An arginine on a loop, just past a pair of alanines, is the landmark of this site on a CBS domain-containing protein from Nitrososphaeria. The binder is a nanobody, numbered sequentially along its chain rather than by an antibody scheme.

Target sequence: MKAFDLMSTDLEAARENATITEIGTRLILRSINGLPIIEEDGKVIGILTIIDILRAIKENKDLDTLKAKDLMTSNPKTVNQQTDMIEIIKLMDNEGIEMVPVVDENNDNRLIGVVSRKDILEEKFNERFVTLGMKKTITKSMGE

Starting nanobody: EVQLVESGGGLVQAGGSLRLSCVASGITFELGWMAWYRQPPGNERDWVATITTAGPYYADSVKGRFTVSRDNAKNTLYLQMNSLEPEDTATYYCWDIGGLIWGQGTLVTVSS

Folding the sequences together gives this model.
């Protein structure tokens, strides 16, 4: 199973000059913990998470004046479409990160997807749910 | 400022086809990170399709019936909708993945 199979196809990202208020609102409305930060042409340059915003609040920074580039983690770890699931899990575990941008290395590392811990877990639980559902369906049919 | 203008909606009978267009203006950009969403009457906005430099992705409900494509020279994203069903009735929006503002959308009504 590769990043291509695991990545979210309902993409969320922000450009580097997006305001923190706009990003925070999107994180809340989409119920997501973070998103990649891109240049105008889509090259991945950072990751911004809820904890990054909370840290700025703790430090008494004025959120109204801050942009994505001011709070993001620069030069994030990324993977390509062919990166194996176990390698992604190891990267997440070793780096303590919840999400990894998937980039098109043949097109200037432009964003093509995101893999989160939840995406991997949902794929594993989907497999178990389908198996359980099929088992229940077979039992129900045969019980007649 | 990026502006996205959807067009091509209308009334169509079930089984019919429509082609939606989304013209982007206000910046020069590659359309490799755009998406289509739809909002059925009285419901929340649902994801339909995404196009990236690595290719298109579709919601299960539209796979095989809808095709997303782009013309970068015209800064235009397309959604070809075939075999339309009444459940496809919605206002359709295009979306720049890095953007924060929705357009007005284009209404598609599929009659039985």
């Amino acid at each position: 199973m590769k990043a291509f199979d695991l990545m979210s196809t309902d993409l969320e990202a922000a450009r580097e000059n997006a305001t923190i208020t706009e990003i925070g609102t999107r994180l809340i409305l989409r119920s997501i913990n973070g998103l990649p930060i891109i240049e105008e042409d889509g090259k991945v340059i950072g990751i911004l998470t809820i904890i990054d915003i909370l840290r700025a609040i703790k430090e008494n920074k004025d959120l109204d004046t801050l942009k994505a580039k001011d709070l993001m983690t620069s030069n994030p770890k990324t993977v390509n479409q062919q990166t194996d699931m176990i390698e992604i899990i190891k990267l997440m575990d070793n780096e303590g990160i919840e999400m990894v941008p998937v980039v098109d290395e043949n097109n200037d590392n432009r964003l093509i997807g995101v893999v989160s811990r939840k995406d991997i877990l949902e794929e594993k639980f989907n497999e178990r749910f389908v198996t359980l559902g099929m088992k229940k369906t077979i039992t129900k049919s045969m019980g007649e | 400022e990026v502006q996205l203008v959807e067009s091509g909606g209308g009334l169509v009978q079930a089984g019919g086809s429509l082609r939606l267009s989304c013209v982007a203006s206000g910046i020069t950009f590659e359309l490799g990170w755009m998406a289509w969403y739809r909002q059925p009457p009285g419901n929340e906005r649902d994801w339909v399709a995404t196009i990236t430099t690595a290719g298109p992705y579709y919601a299960d409900s539209v796979k095989g019936r809808f095709t997303v494509s782009r013309d970068n020279a015209k800064n235009t994203l397309y959604l070809q909708m075939n075999s339309l069903e009444p459940e496809d009735t919605a206002t359709y929006y295009c979306w720049d993945i890095g953007g924060l503002i929705w357009g007005q959308g284009t209404l598609v009504t599929v009659s039985s």

Every structure here is computed, and every outcome comes from comparing modelled interfaces, not from measurement. Each round makes substitutions in the running best, initially the starting nanobody, which has no reliable placement on the target.

What happens when the binder's CDR3 takes G98→L and G99→A, at glycines with no known contacts? Computed binding goes down, and the starting design stays. Replacing glycines usually stiffens a loop, but neither design docks convincingly, so contacts cannot explain the difference.

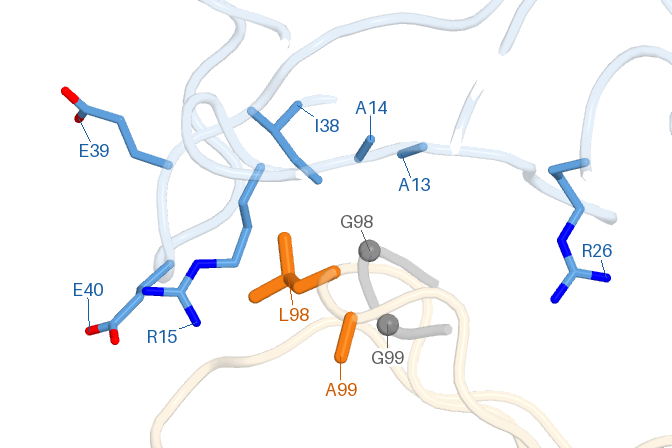
G98→L and G99→A are shown with old side chains in gray, new ones in orange, and target residues including A14, R15 and I38 in blue. The close-ups each come from a single predicted structure, whose polar contacts are dashed; some don't hold up in repeat predictions, and the text doesn't count them.

What if the same unplaced nanobody takes Y57→H in CDR2 and G98→P in CDR3? It is predicted to bind more tightly and becomes the running best. A definite pose appears: binder H57 rests on target T9, while binder P98 sits against target A14, R15 and I38 and forms a backbone-to-backbone hydrogen bond with R15. The compact proline may shape the loop to fit, though the substitutions share the credit.

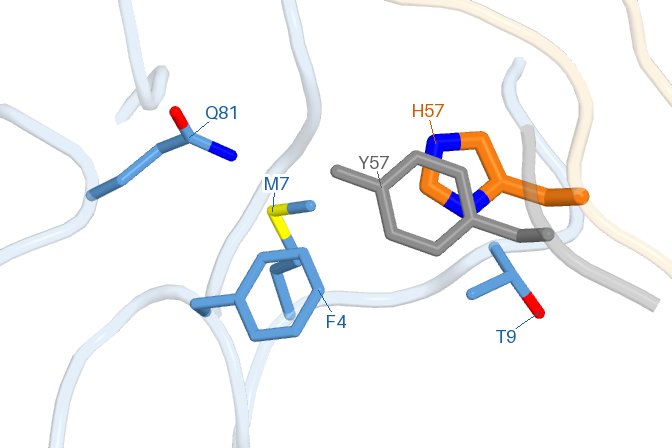
Y57→H is shown near target F4, M7, T9 and Q81.

Binder A54 in CDR2 lies against target I112, and binder L100 in CDR3 against target E22. How do A54→Q and L100→M fare? Predicted binding is much weaker, and neither is kept. The pose becomes uncertain, perhaps because a polar amide is a poor partner for isoleucine, or because flexible methionine fits differently from leucine.

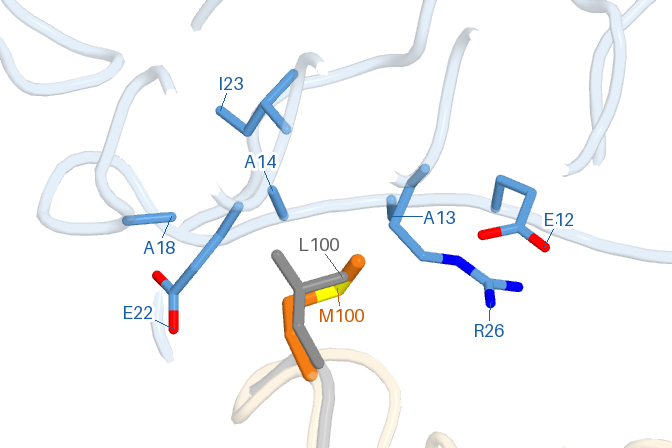
L100→M is overlaid on the earlier pose, near target A18, E22 and R26.

Binder H57 rests on target T9, while binder G99 only grazes target R15. What follows from the reversion H57→Y together with G99→R? Computed binding drops sharply, so the running best stands. No clear placement remains. The new arginine may repel target R15, and the returning tyrosine may also undo part of the earlier gain.

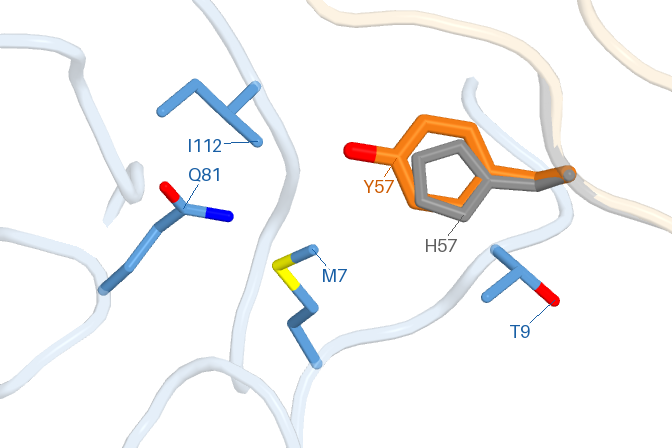
H57→Y is drawn on the earlier pose with target M7, T9, Q81 and I112.

How about F29→L, at a CDR1 residue with no consistent contact, and P98→R, where proline meets target A14, R15 and I38? The variant is predicted to bind far more weakly and is dropped. It has no dependable pose, plausibly because a long, positive side chain is ill suited to a snug spot beside target R15.

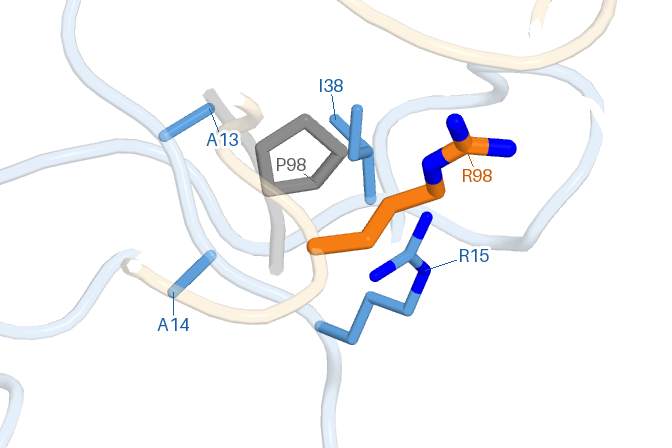
P98→R is set on the earlier pose among target A13, A14, R15 and I38.

Binder T50 in CDR2 hydrogen-bonds to the backbone of target T9, and binder I97 in CDR3 lies along target L11, E12 and A13. What do T50→Q and I97→W do? They make predicted binding much weaker and are discarded. The docking is no longer clear. Both replacements are larger and could hold the nanobody away from this target loop.

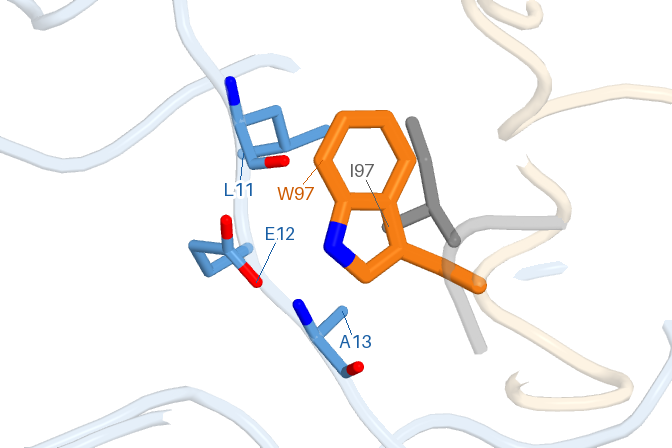
I97→W is placed on the earlier pose beside target L11, E12 and A13.

What comes of F29→R, at a position without a steady partner, and D96→Q, where the CDR3 aspartate forms a salt bridge with target R15? Computed binding falls a long way, leaving the running best unchanged. The variant finds no settled position. Glutamine lacks the charge for that bridge, a likely cost, although the added arginine may contribute.

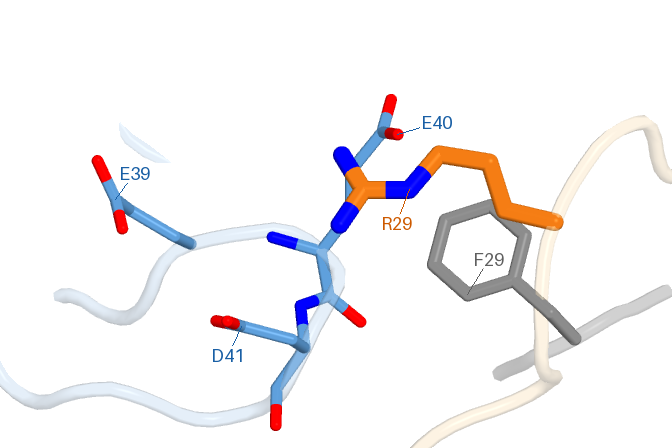
F29→R appears on the earlier pose near target E39, E40 and D41.

Suppose the binder takes D96→W and L100→V, altering the partners of target R15 and E22, respectively. Which way does the prediction move? It moves toward far weaker binding, and both are set aside. With the pose in doubt, one can only infer that tryptophan sacrifices the charge pair while the shorter valine may not reach the target.

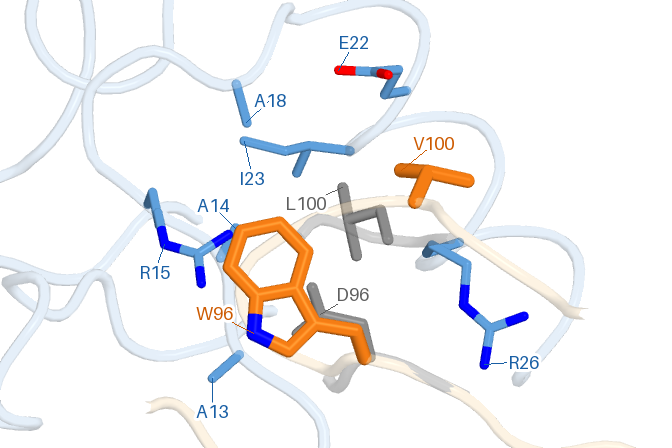
L100→V and D96→W are overlaid on the earlier pose, with target R15, A18, E22 and R26.

Binder T53 in CDR2 brushes target R110, and binder P98 nestles against target A14, R15 and I38. What is the effect of T53→G with P98→V? Predicted binding weakens greatly, and neither carries forward. No trustworthy pose emerges. Gaining a glycine and losing a proline could loosen both loops, and branched valine may fit awkwardly.

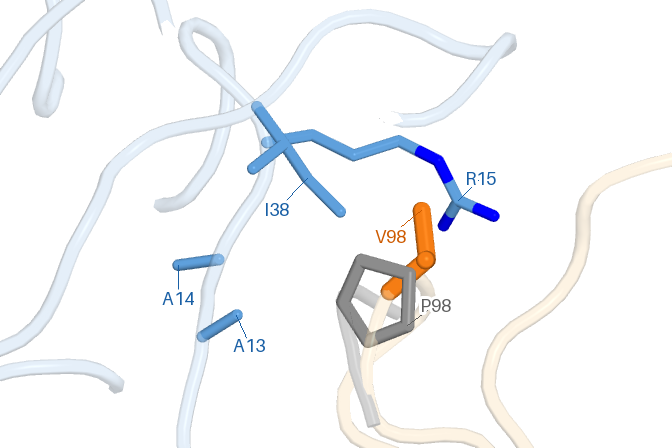
P98→V is drawn on the earlier pose against target A13, A14, R15 and I38.

How does the binder respond to F29→L, where it has no regular contact, paired with L100→E, where it leans on target E22? Computed binding goes down steeply, so the pair is rejected. The placement is unreliable, but repulsion between the new glutamate and target E22 is a reasonable guess at the cause.

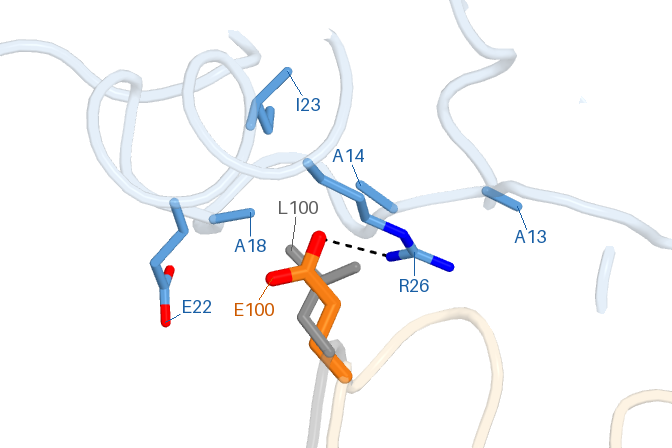
L100→E is shown with target A18, E22, I23 and R26.

Binder I97 covers target L11, E12 and A13, and binder L100 meets target E22. What if one grows and the other shrinks, through I97→F and L100→A? The design is predicted to bind much more weakly and is not retained. It loses its defined pose. A rigid ring may crowd the target loop, while alanine offers little surface for packing.

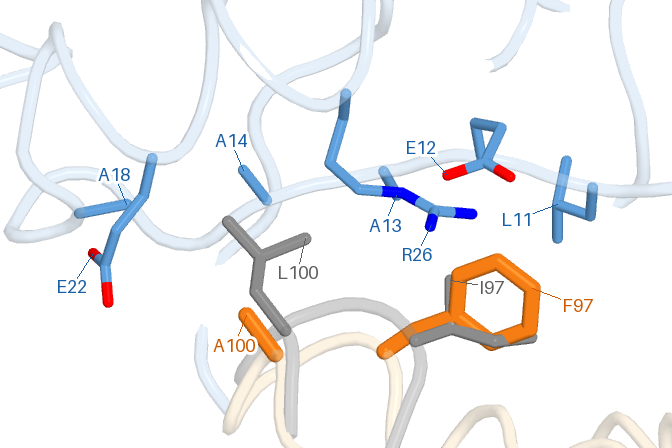
L100→A and I97→F are set on the earlier pose near target L11, E12, A13 and E22.

What about T52→N, at a CDR2 residue that skims target L11, with L100→R, next to target E22? Predicted binding is far weaker, and the running best holds. Arginine might seem a natural partner for glutamate, yet no convincing complex forms. Nearby target R26 may oppose the charge, or the asparagine may be responsible.

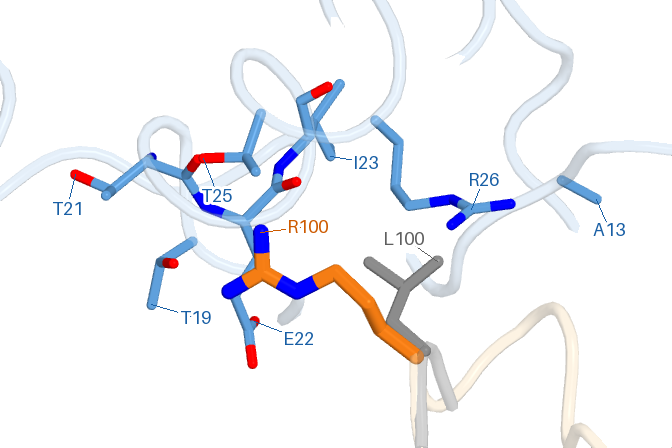
L100→R is placed on the earlier pose beside target E22, T25 and R26.

Binder F29 has no lasting contact, whereas binder T50 bonds to the backbone of target T9. Where do F29→Y and T50→F lead? Computed binding goes down by a wide margin, and both are left behind. The pose is unresolved. Phenylalanine has no hydroxyl to offer that backbone, and its bulk probably obstructs a close approach.

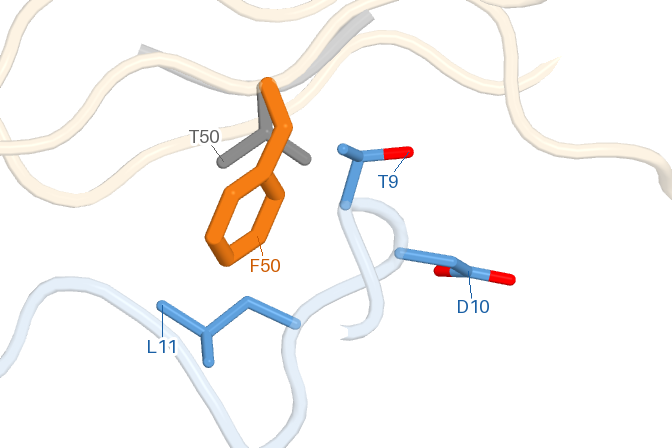
T50→F appears on the earlier pose with target T9, D10 and L11.

What results from T53→L, in light contact with target R110, and L100→I, against target E22? The nanobody is predicted to bind far more weakly, so nothing is adopted. No firm pose survives to explain so large a loss. Shifting the branch point at binder position 100 could matter, as could removing the hydroxyl at 53.

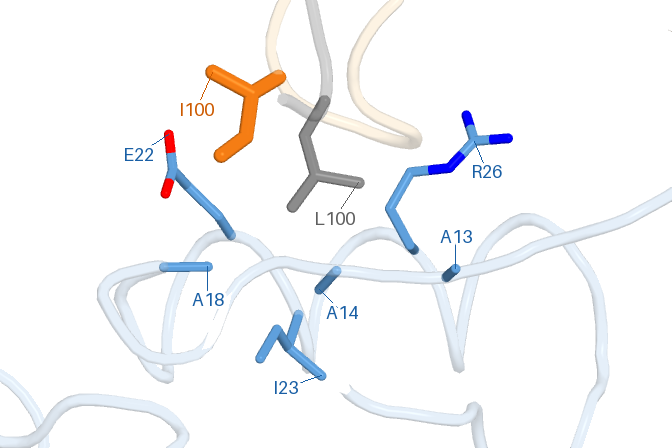
L100→I is overlaid on the earlier pose near target A18, E22, I23 and R26.

Binder I97 runs along target L11, E12 and A13, and binder G99 just reaches target R15. How do I97→T and G99→H turn out? Predicted binding is much weaker, and the running best is unchanged. The placement becomes doubtful. Threonine gives up nonpolar surface, and histidine may prevent a turn that glycine allows.

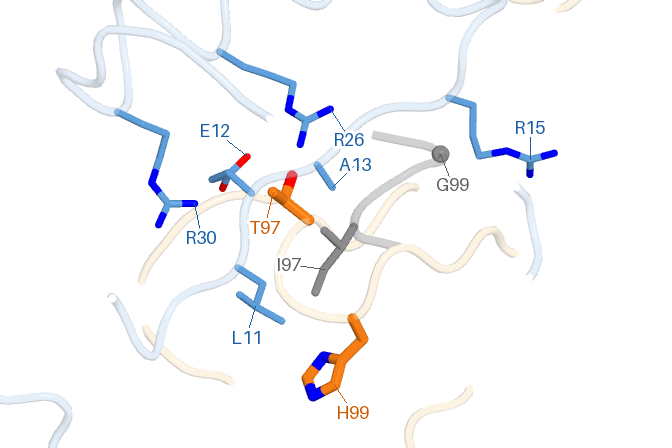
I97→T and G99→H are shown with target L11, E12, A13, R15 and R26.

In CDR1, binder G32 has no steady partner, while binder W33 lies on target I38, D41 and G42. What happens with G32→Y and W33→L? Computed binding goes up, making this the running best. Binder Y32 grazes target R110, and binder L33 lightly touches target L11, I38 and L111.

The firmer gains are in CDR2, where binder T52 now packs against target I112, binder T53 hydrogen-bonds to target D104, and binder H57 reaches target F4. Removing the bulky tryptophan may let this neighboring loop settle closer, though the tyrosine's share cannot be separated.

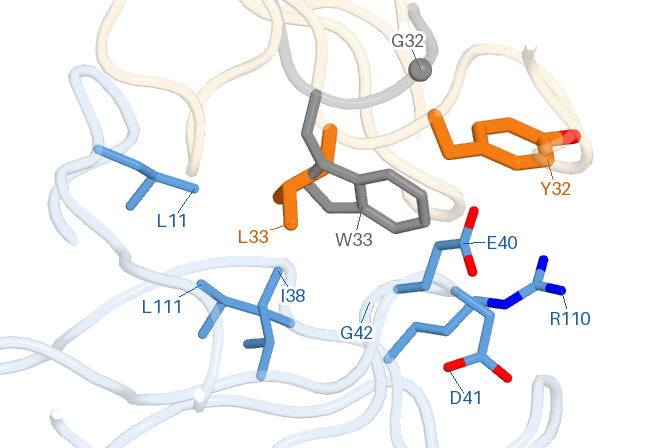
W33→L and G32→Y are shown among target L11, I38, G42, R110 and L111.

In this design, binder A54 touches target I112, and binder P98 sits on target A13, A14, R15 and I38. What do A54→L and P98→A bring? Predicted binding is stronger, and both are kept. Binder L54 spans target F4, Q81 and I112, while binder A98 retains proline's packing partners. Binder T53 gains packing on target R110, and binder I97 loses its contact with target E12 but gains a backbone-to-backbone hydrogen bond with target A13. Leucine probably fills a largely nonpolar patch, and alanine may let CDR3 align with the target backbone.

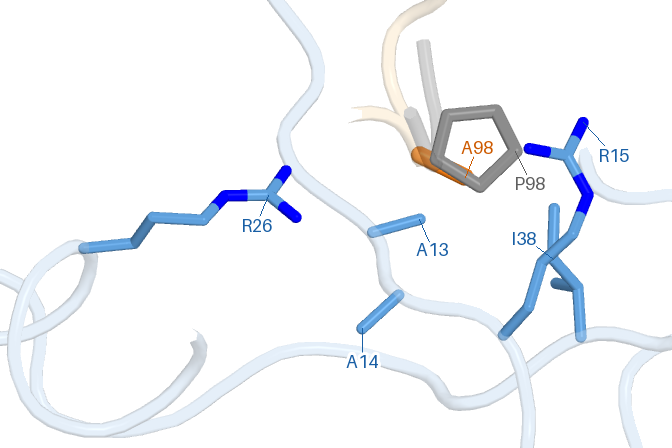
P98→A is shown with target A13, A14, R15, R26 and I38.

That design is the overall best. It carries G32→Y, W33→L, A54→L, Y57→H and G98→A, has a confidently modelled interface, and is predicted to bind far more tightly than the start.

Final nanobody: EVQLVESGGGLVQAGGSLRLSCVASGITFELYLMAWYRQPPGNERDWVATITTLGPHYADSVKGRFTVSRDNAKNTLYLQMNSLEPEDTATYYCWDIAGLIWGQGTLVTVSS

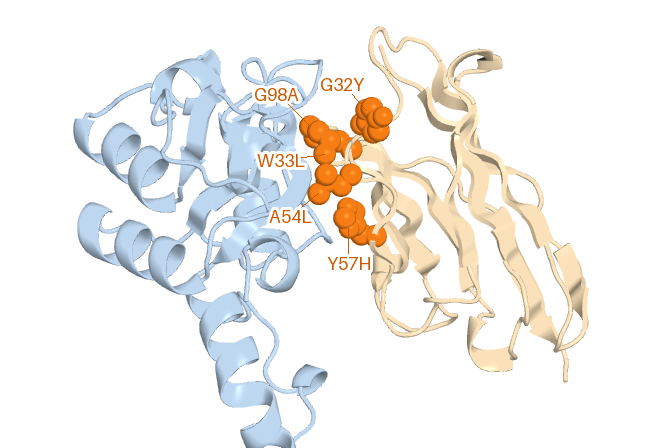
The whole final complex shows the target in pale blue and the binder in pale orange, with side chains that differ from the start as orange spheres.

The predictions favor a binder that closely follows the target loop from T9 to R15. In CDR3, that means an acidic D96 for target R15, an aliphatic I97 on target L11 with backbone bonds to target A13 and R26, and a compact alanine or proline at 98. Binder W95 and L100 flank these, resting on target E12 and E22, respectively.

In CDR2, the favored pattern is small hydrogen-bonding side chains at T50 and T53, for target T9 and D104, with a nonpolar L54 across target F4 and I112. Binder T52 adds packing on target I112, and binder H57 on target F4 and T9. In CDR1, leucine is favored over tryptophan at 33, at least alongside Y32, and ends up against target G42 and L111. Binder T28 hydrogen-bonds to target E40, and the once idle binder F29 meets target R15 and E40. The framework helps too, with Y37 bonding to target D10 and R30, and W47 lying on target T9 and D10.

The predictions argue against added bulk at binder positions 50, 97 and 99, long or branched side chains at 98, loss of the charge at 96, and replacement of L100. Because every substitution came with a partner, these cautions are inferences from recurring patterns rather than isolated effects.